Reading an antibody interface with the Uup C-terminal domain protein

The target is an ABC transporter Uup C-terminal domain-containing protein from Pseudomonadota, and the sequence used here may be a single domain of it. Its site is a helical surface, approached by an antibody Fv made of a VH and a VL chain.

Target sequence: MAIIHELKTRRRDLLNDLDELDDSIAELTEALTGAATGDEDALDERRQHLGWLERQRAGLLVVLNETDRALLESGEDGWDSP

Starting design: VH: QVQLQESGPGLVKPSETLSLTCTVSGFSVFVLAWHWVRQAPGKGLEWLGVIDPEGETKYNTPFTSRLTISVDTSKNQFSLKLSSVTAADTAVYYCARLLSTRFDHWGQGTLVTVSS VL: EIVLTQSPDFQSVTPKEKVTITCRASQSILSSLHWYQQKPDQSPKLLIKHANKLESGIPSRFSGSGSGTDFTLTINSLEAEDAATYYCQQHGTSKLTFGQGTKLEIK

In silico complex, binder last:
Amino acid sequence: MAIIHELKTRRRDLLNDLDELDDSIAELTEALTGAATGDEDALDERRQHLGWLERQRAGLLVVLNETDRALLESGEDGWDSP
Amino acid sequence: QVQLQESGPGLVKPSETLSLTCTVSGFSVFVLAWHWVRQAPGKGLEWLGVIDPEGETKYNTPFTSRLTISVDTSKNQFSLKLSSVTAADTAVYYCARLLSTRFDHWGQGTLVTVSS
Amino acid sequence: EIVLTQSPDFQSVTPKEKVTITCRASQSILSSLHWYQQKPDQSPKLLIKHANKLESGIPSRFSGSGSGTDFTLTINSLEAEDAATYYCQQHGTSKLTFGQGTKLEIK
């Protein structure tokens, strides 16, 4: 009975998580794009970390899609945005 | 909401393996990265390692030979095994969820004492 | 390996004072620096994320600043409940590290 409320809360949390990941990815991408030549080991570590963040983002999108599907299957038609 | 809970023996003998499990509720263990952090009595926080959604692990350098982190998807759990323990491994052990670059959820922590 | 060095290690403070804690990174970590509060027998609690963004539910007397290598946590008007140990944490590279901690006690 409270399943729809839990799903809506989960969706909101996932969207916030996605926004924070996107902010981190953008910051790291900008730093890599604007970096002067220098410490190649440090740049390689940051490229690996960027790849890690992008994989986390892909995982979040899967769960977000599953959450949206569960909301649709529960019959919730009213988009009750606070 | 998301909750993490550590479980396992609170007492481990020297030279044996410390084994803990973190049970995750309210979120899939497959989505984000899951970490172990410990804190020796009166000391600071020490990062141990991580397992990511693809099952790949990274360990803090001092622990690379002794630490194993694994995931059990059927139970929505991830686990820590630390082999060949000594008194220096006595600590409160936390499991934690990493969001982006920071920890947003922590377990309550469990004290593990290494003593003969 | 990125080392985070906090200062001071310990500070005895009076309520209503402004308190400043610093964290210095051995290499640039951009804004990937976060602050946690830990009270005795409790798990750490996130205060400030991404150097200067206040976590939801955290009192506005807490603030953070800095980027690159030098970061600051500020408590503008200390309250008794702020007595705790504070940690900085970075994940600007593939391996995560914490600062050694700063303990605040009430005089």

One side of the site is acidic, with Asp17, Glu20 and Glu27 running alongside Leu21, Ser24, Leu28 and Ala31. The other offers Arg46, His49, Arg55 and Gln56, followed by a nonpolar patch at Gly59, Leu60 and Val63. Binder residues are marked VH or VL throughout, and unmarked residue numbers belong to the target. Numbering is sequential along each chain and follows no antibody scheme.

Every structure and every effect on binding described here comes from computation, not experiment. Each round compares a mutation with the working design, the best one so far, which at first is the starting design.

Round 1. In what direction, if any, would VH p.Arg97Ala move binding to the target? Prediction: No direction; it stays about where it is. In CDR-H3, the arginine forms a salt bridge with Asp17, whereas alanine keeps no lasting contact. The pose shifts, bringing VH Phe27 against Arg10, VH Arg102 against Asp17 and VL Ser94 into a hydrogen bond with His49. These gains may offset the lost bridge. The mutation is not kept.

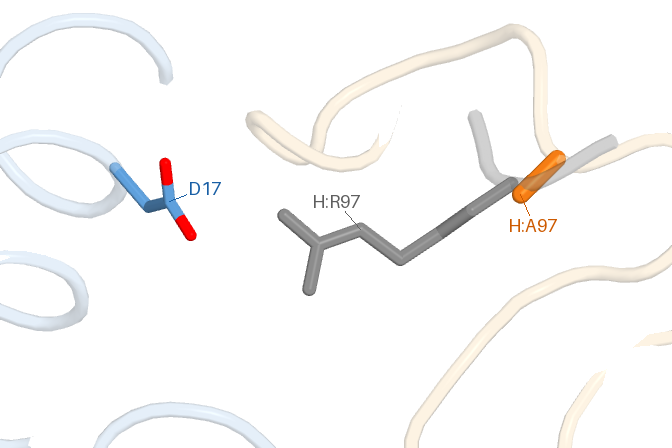
VH p.Arg97Ala beside target Asp17, with the old side chain in gray, the new one in orange and the target in blue. The close-ups each come from a single predicted structure, whose polar contacts are dashed; a bond that most other predictions lack is treated as absent in the text.

Round 2. Is there any binding benefit from VL p.Thr93Ser? Prediction: No benefit, no harm. This CDR-L3 threonine only grazes Glu45 and His49. Serine, a methyl group smaller, makes a backbone hydrogen bond with His49, and VH Leu99 settles against Leu60. The added contacts bring no clear computed gain, so threonine stays.

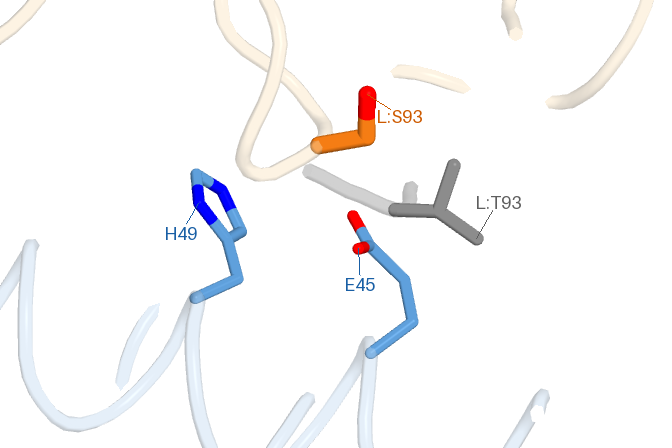
VL p.Thr93Ser with target Glu45 and His49.

Round 3. What outcome would you expect from VH p.Ser100Met for complex formation? Prediction: Complex formation is disfavoured. The CDR-H3 serine rests against Leu21 and hydrogen-bonds to Ser24. Methionine spreads across Asp17, Glu20 and Leu21 and gains a backbone hydrogen bond with Trp52, but gives up the bond to Ser24. A long nonpolar side chain seems a poor substitute for a polar partner to that hydroxyl, and the mutation is dropped.

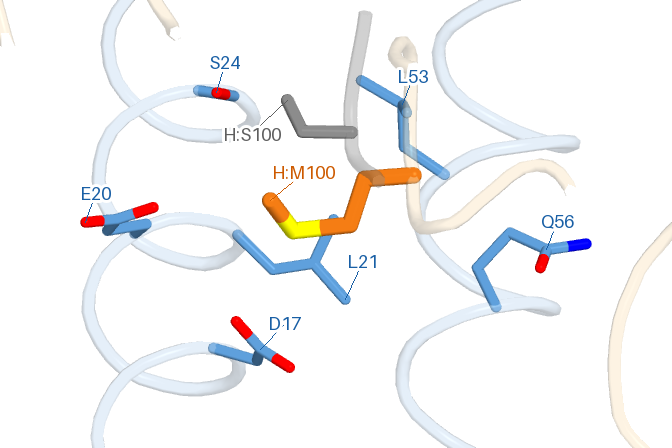
VH p.Ser100Met among target Asp17, Glu20, Leu21, Ser24, Leu53 and Gln56.

Round 4. Which way, if at all, would VH p.Leu98Arg move binding? Prediction: Downward. Both side chains at this CDR-H3 position merely brush Gln56. Elsewhere, VH Leu99 meets Leu60, VL Lys49 forms a salt bridge with Asp17 and VL Lys53 leans on Glu20, gains that do not explain the decline. Perhaps leucine supports the loop in a way that a longer, charged residue cannot. It stays in place.

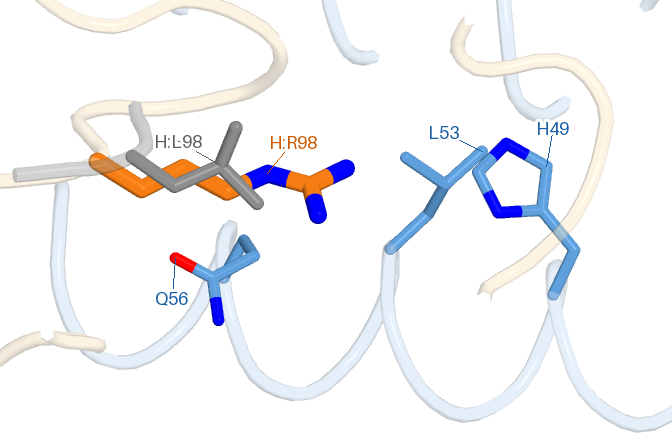
VH p.Leu98Arg near target His49, Leu53 and Gln56, with the old binder laid onto the new pose.

Round 5. Does VL p.Leu30His bring any binding benefit? Prediction: Neither benefit nor harm. The CDR-L1 leucine lies against Glu27, Ala31 and Arg46, while histidine hardly reaches Glu27. A new hydrogen bond between VL Ser56 and Asp13 may make up for the lost packing. The working design keeps leucine.

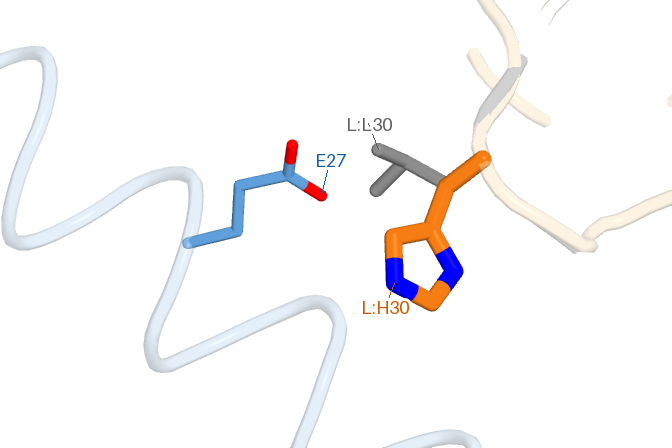
VL p.Leu30His beside target Glu27, with the old binder overlaid on the new pose.

Round 6. How would complex formation respond to VL p.Ser28Tyr? Prediction: It is essentially unaffected. This CDR-L1 serine sits at the fringe of Arg46, and tyrosine does much the same. An aromatic ring can stack against arginine, but no such pairing takes hold in the model. Serine remains.

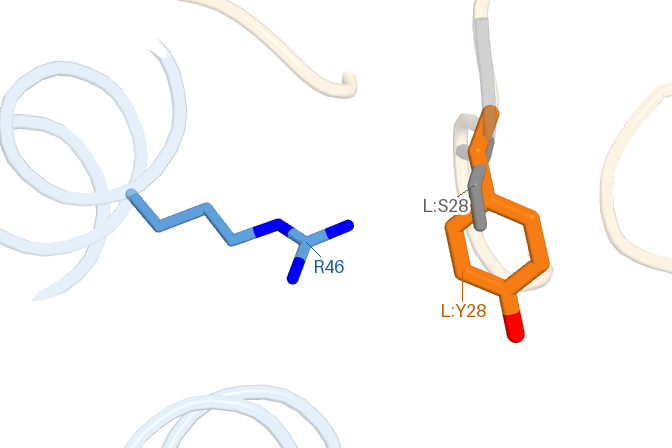
VL p.Ser28Tyr next to target Arg46.

Round 7. In what direction, if any, would VH p.Glu56Asn move binding? Prediction: No direction; it stays put. The CDR-H2 glutamate has no stable partner on the target. Asparagine skims Trp52 and Arg55, and VH Leu99 gains contact with Leu60. The negative charge here appears to contribute little, and the mutation is set aside.

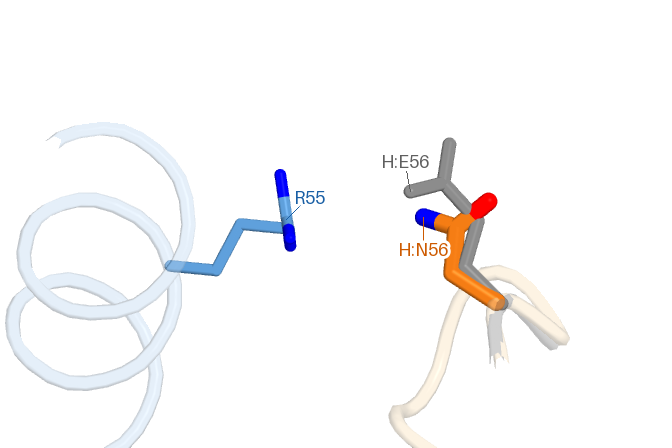
VH p.Glu56Asn near target Arg55, with the old binder superposed on the new pose.

Round 8. Any binding benefit from VL p.Ser28Arg? Prediction: No benefit, and no harm either. Serine's faint contact with Arg46 disappears, and arginine finds no steady replacement. Taken with the tyrosine result, this suggests that the side chain has room to vary and little to grip. The working design is unchanged.

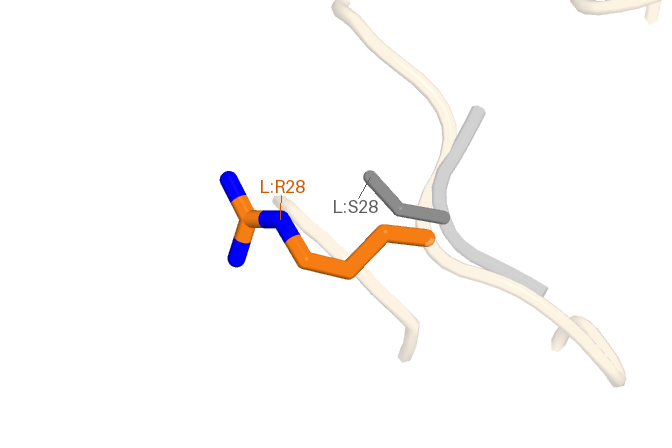
VL p.Ser28Arg, with the old binder laid onto the new pose and no target residue close enough to draw.

Round 9. What would VH p.Ser100Asn do to complex formation? Prediction: Complex formation is strongly favoured. Asparagine preserves serine's packing against Leu21 and its hydrogen bond to Ser24. It adds a hydrogen bond to the backbone of Glu20 and a backbone hydrogen bond with Gln56, while VH Leu99 closes on Leu60. An amide reaches farther than a hydroxyl and can both donate and accept hydrogen bonds, which probably lets it satisfy polar groups that methionine only covers. This mutation enters the working design.

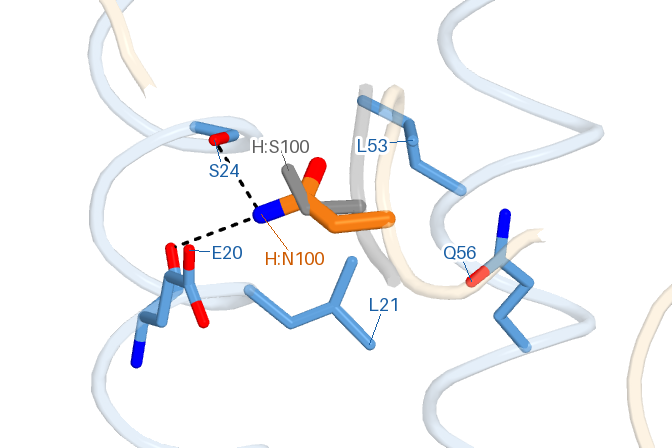
VH p.Ser100Asn among target Glu20, Leu21, Ser24, Leu53 and Gln56.

Round 10. Would VH p.Phe30Asn move binding up, down or nowhere? Prediction: It stays roughly level. Neither residue at this CDR-H1 position holds a contact with the target, which likely explains why trading an aromatic ring for a small amide matters so little. Phenylalanine stays.

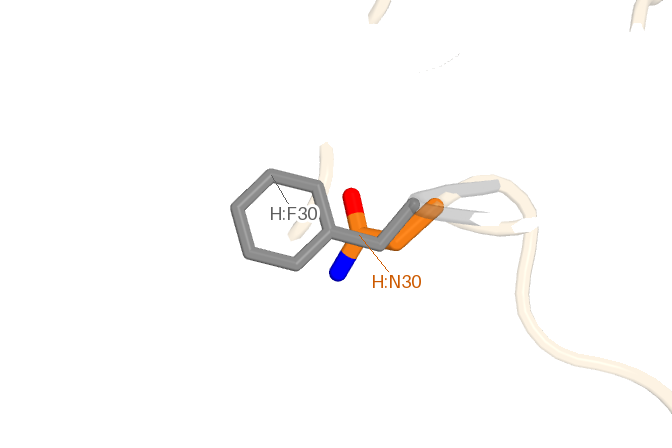
VH p.Phe30Asn, with no target residue near enough to be shown.

Round 11. Is any binding benefit to be had from VL p.Gly92Asn? Prediction: No benefit, no harm. The CDR-L3 glycine just reaches His49, and asparagine makes only glancing contact with Arg46 and His49. The loop apparently has room for a side chain, but the amide finds no steady hydrogen bond to the target. It is not carried forward.

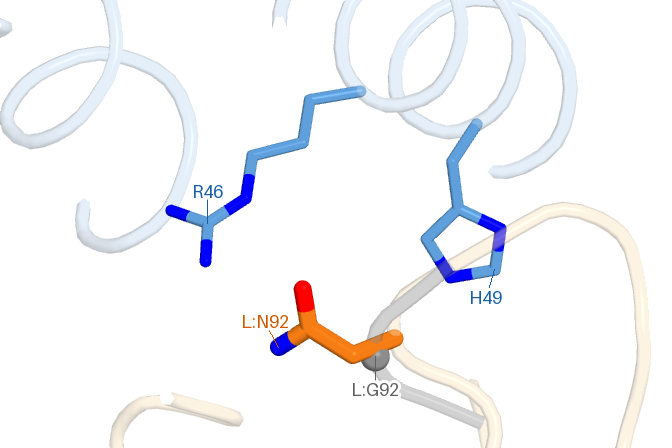
VL p.Gly92Asn with target Arg46 and His49.

Round 12. What outcome would you expect from VH p.Glu54Asp for complex formation? Prediction: Complex formation is about the same. This CDR-H2 glutamate forms a salt bridge with Arg55 in the starting design, but in the working design it only grazes that residue. The shorter aspartate keeps both the charge and the marginal contact, so there seems little to lose or gain. Glutamate is retained.

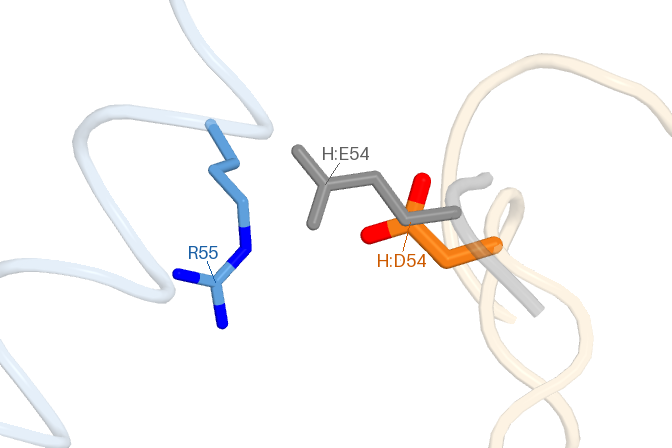
VH p.Glu54Asp beside target Arg55.

Round 13. In what direction, if any, would VL p.Ser31His move binding? Prediction: No clear direction. The CDR-L1 serine engages Glu27 through both backbone and side-chain hydrogen bonding. Histidine loses the backbone bond but still hydrogen-bonds to Glu27 and also lies against it. That looks like an even trade, and serine stays.

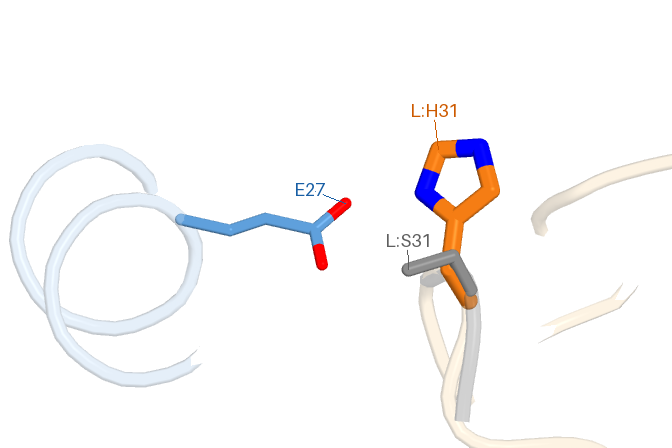
VL p.Ser31His next to target Glu27.

Round 14. Does VH p.Leu98Phe offer any binding benefit? Prediction: None; it is a liability. Phenylalanine, like leucine, scarcely meets Gln56, while across the interface VL Leu30 loses its contact with Leu28. Since arginine here is also predicted to hurt, larger side chains may disturb how CDR-H3 sits, whatever their charge. The direct contacts cannot settle this. Leucine is kept.

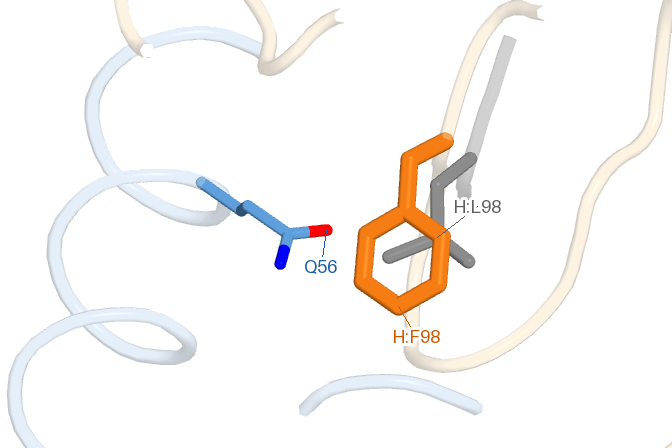
VH p.Leu98Phe near target Gln56.

Round 15. How would complex formation fare with VL p.Leu30Lys? Prediction: It is strongly disfavoured. In the working design, the leucine nestles against Glu27, Leu28 and Ala31. Lysine only skims Glu27 and Ala31, forming no salt bridge despite the nearby acid. VL Ser31 also loses its hydrogen bonds to Glu27, and VL His91 its backbone bond with His49. A charge on this largely nonpolar patch appears to unseat the neighbouring VL contacts, and the mutation is discarded.

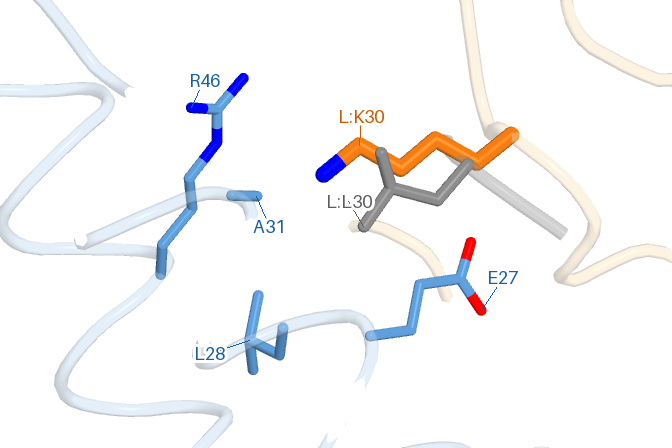
VL p.Leu30Lys with target Glu27, Leu28, Ala31 and Arg46.

Round 16. Which way, if at all, would VL p.Leu30Asn move binding? Prediction: Downward. Asparagine stays against Glu27 but lets go of Leu28 and Ala31, probably being too short and polar to cover them. Histidine also gives up packing in round 5 without a predicted penalty, but in an earlier working design and with a new hydrogen bond elsewhere. No such compensation appears here, and leucine remains.

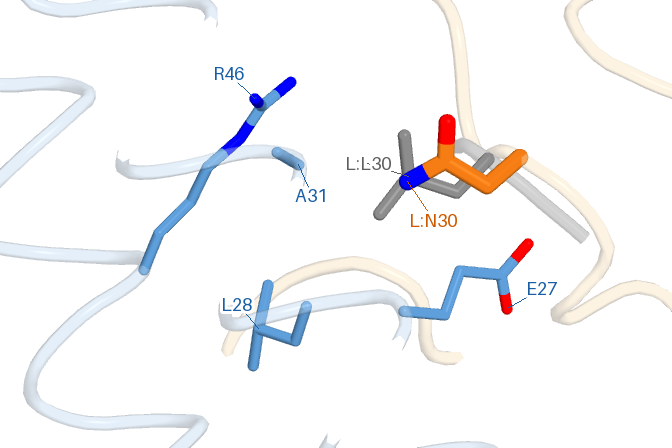
VL p.Leu30Asn with target Glu27, Leu28, Ala31 and Arg46.

Round 17. Is there any binding benefit from VH p.Arg102Phe? Prediction: Yes, a benefit. The CDR-H3 arginine forms a salt bridge with Glu20, which phenylalanine only brushes, and VH Leu99 loses contact with Leu60. These losses do not explain the improvement. Possibly the bridge is dispensable because VL Lys49 also pairs with Glu20, and the ring suits the loop better. The mutation joins the working design.

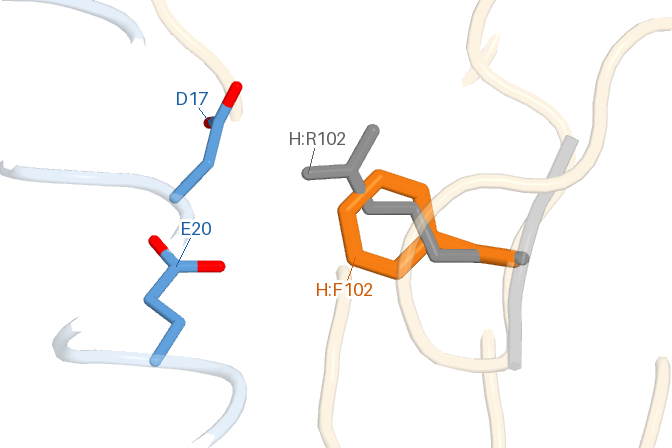
VH p.Arg102Phe beside target Asp17 and Glu20.

The best design overall carries VH p.Ser100Asn + p.Arg102Phe, with VL unchanged. It is predicted to bind far better than the starting design, and its interface is modelled with confidence.

Final design: VH: QVQLQESGPGLVKPSETLSLTCTVSGFSVFVLAWHWVRQAPGKGLEWLGVIDPEGETKYNTPFTSRLTISVDTSKNQFSLKLSSVTAADTAVYYCARLLNTFFDHWGQGTLVTVSS VL: EIVLTQSPDFQSVTPKEKVTITCRASQSILSSLHWYQQKPDQSPKLLIKHANKLESGIPSRFSGSGSGTDFTLTINSLEAEDAATYYCQQHGTSKLTFGQGTKLEIK

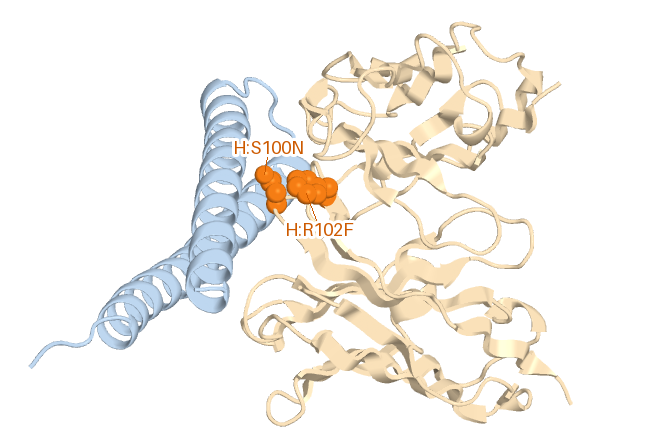
The whole final complex, with the target in pale blue, the binder in pale orange and the side chains from VH p.Ser100Asn + p.Arg102Phe as orange spheres.

So what does this target want from a binder? The predictions favour, above all, a compact amide at VH position 100, resting against Leu21 and hydrogen-bonding with Glu20, Ser24 and Gln56. They favour leucine at VL position 30 over the Leu28 and Ala31 patch, next to a hydrogen-bond donor for Glu27 at VL position 31. They also prefer leucine at VH position 98 and phenylalanine over arginine at VH position 102, for reasons the contacts leave open.

Around these, the final model places VH Phe27, VH Val31 and VH Leu32 on the nonpolar patch from Gly59 to Val63. It pairs VH Asp52 with Arg55, VL Lys49 with Glu20 and VL His91 with His49, although no round tests these binder residues.

The predictions argue against methionine at VH position 100, arginine or phenylalanine at VH position 98, and asparagine or especially lysine at VL position 30. Mutations at the fringe, such as VL positions 28 and 92 or VH positions 30 and 56, leave computed binding about the same. On this surface, the modelled results favour a side chain whose length and polarity fit its neighbours over one that simply touches more of them.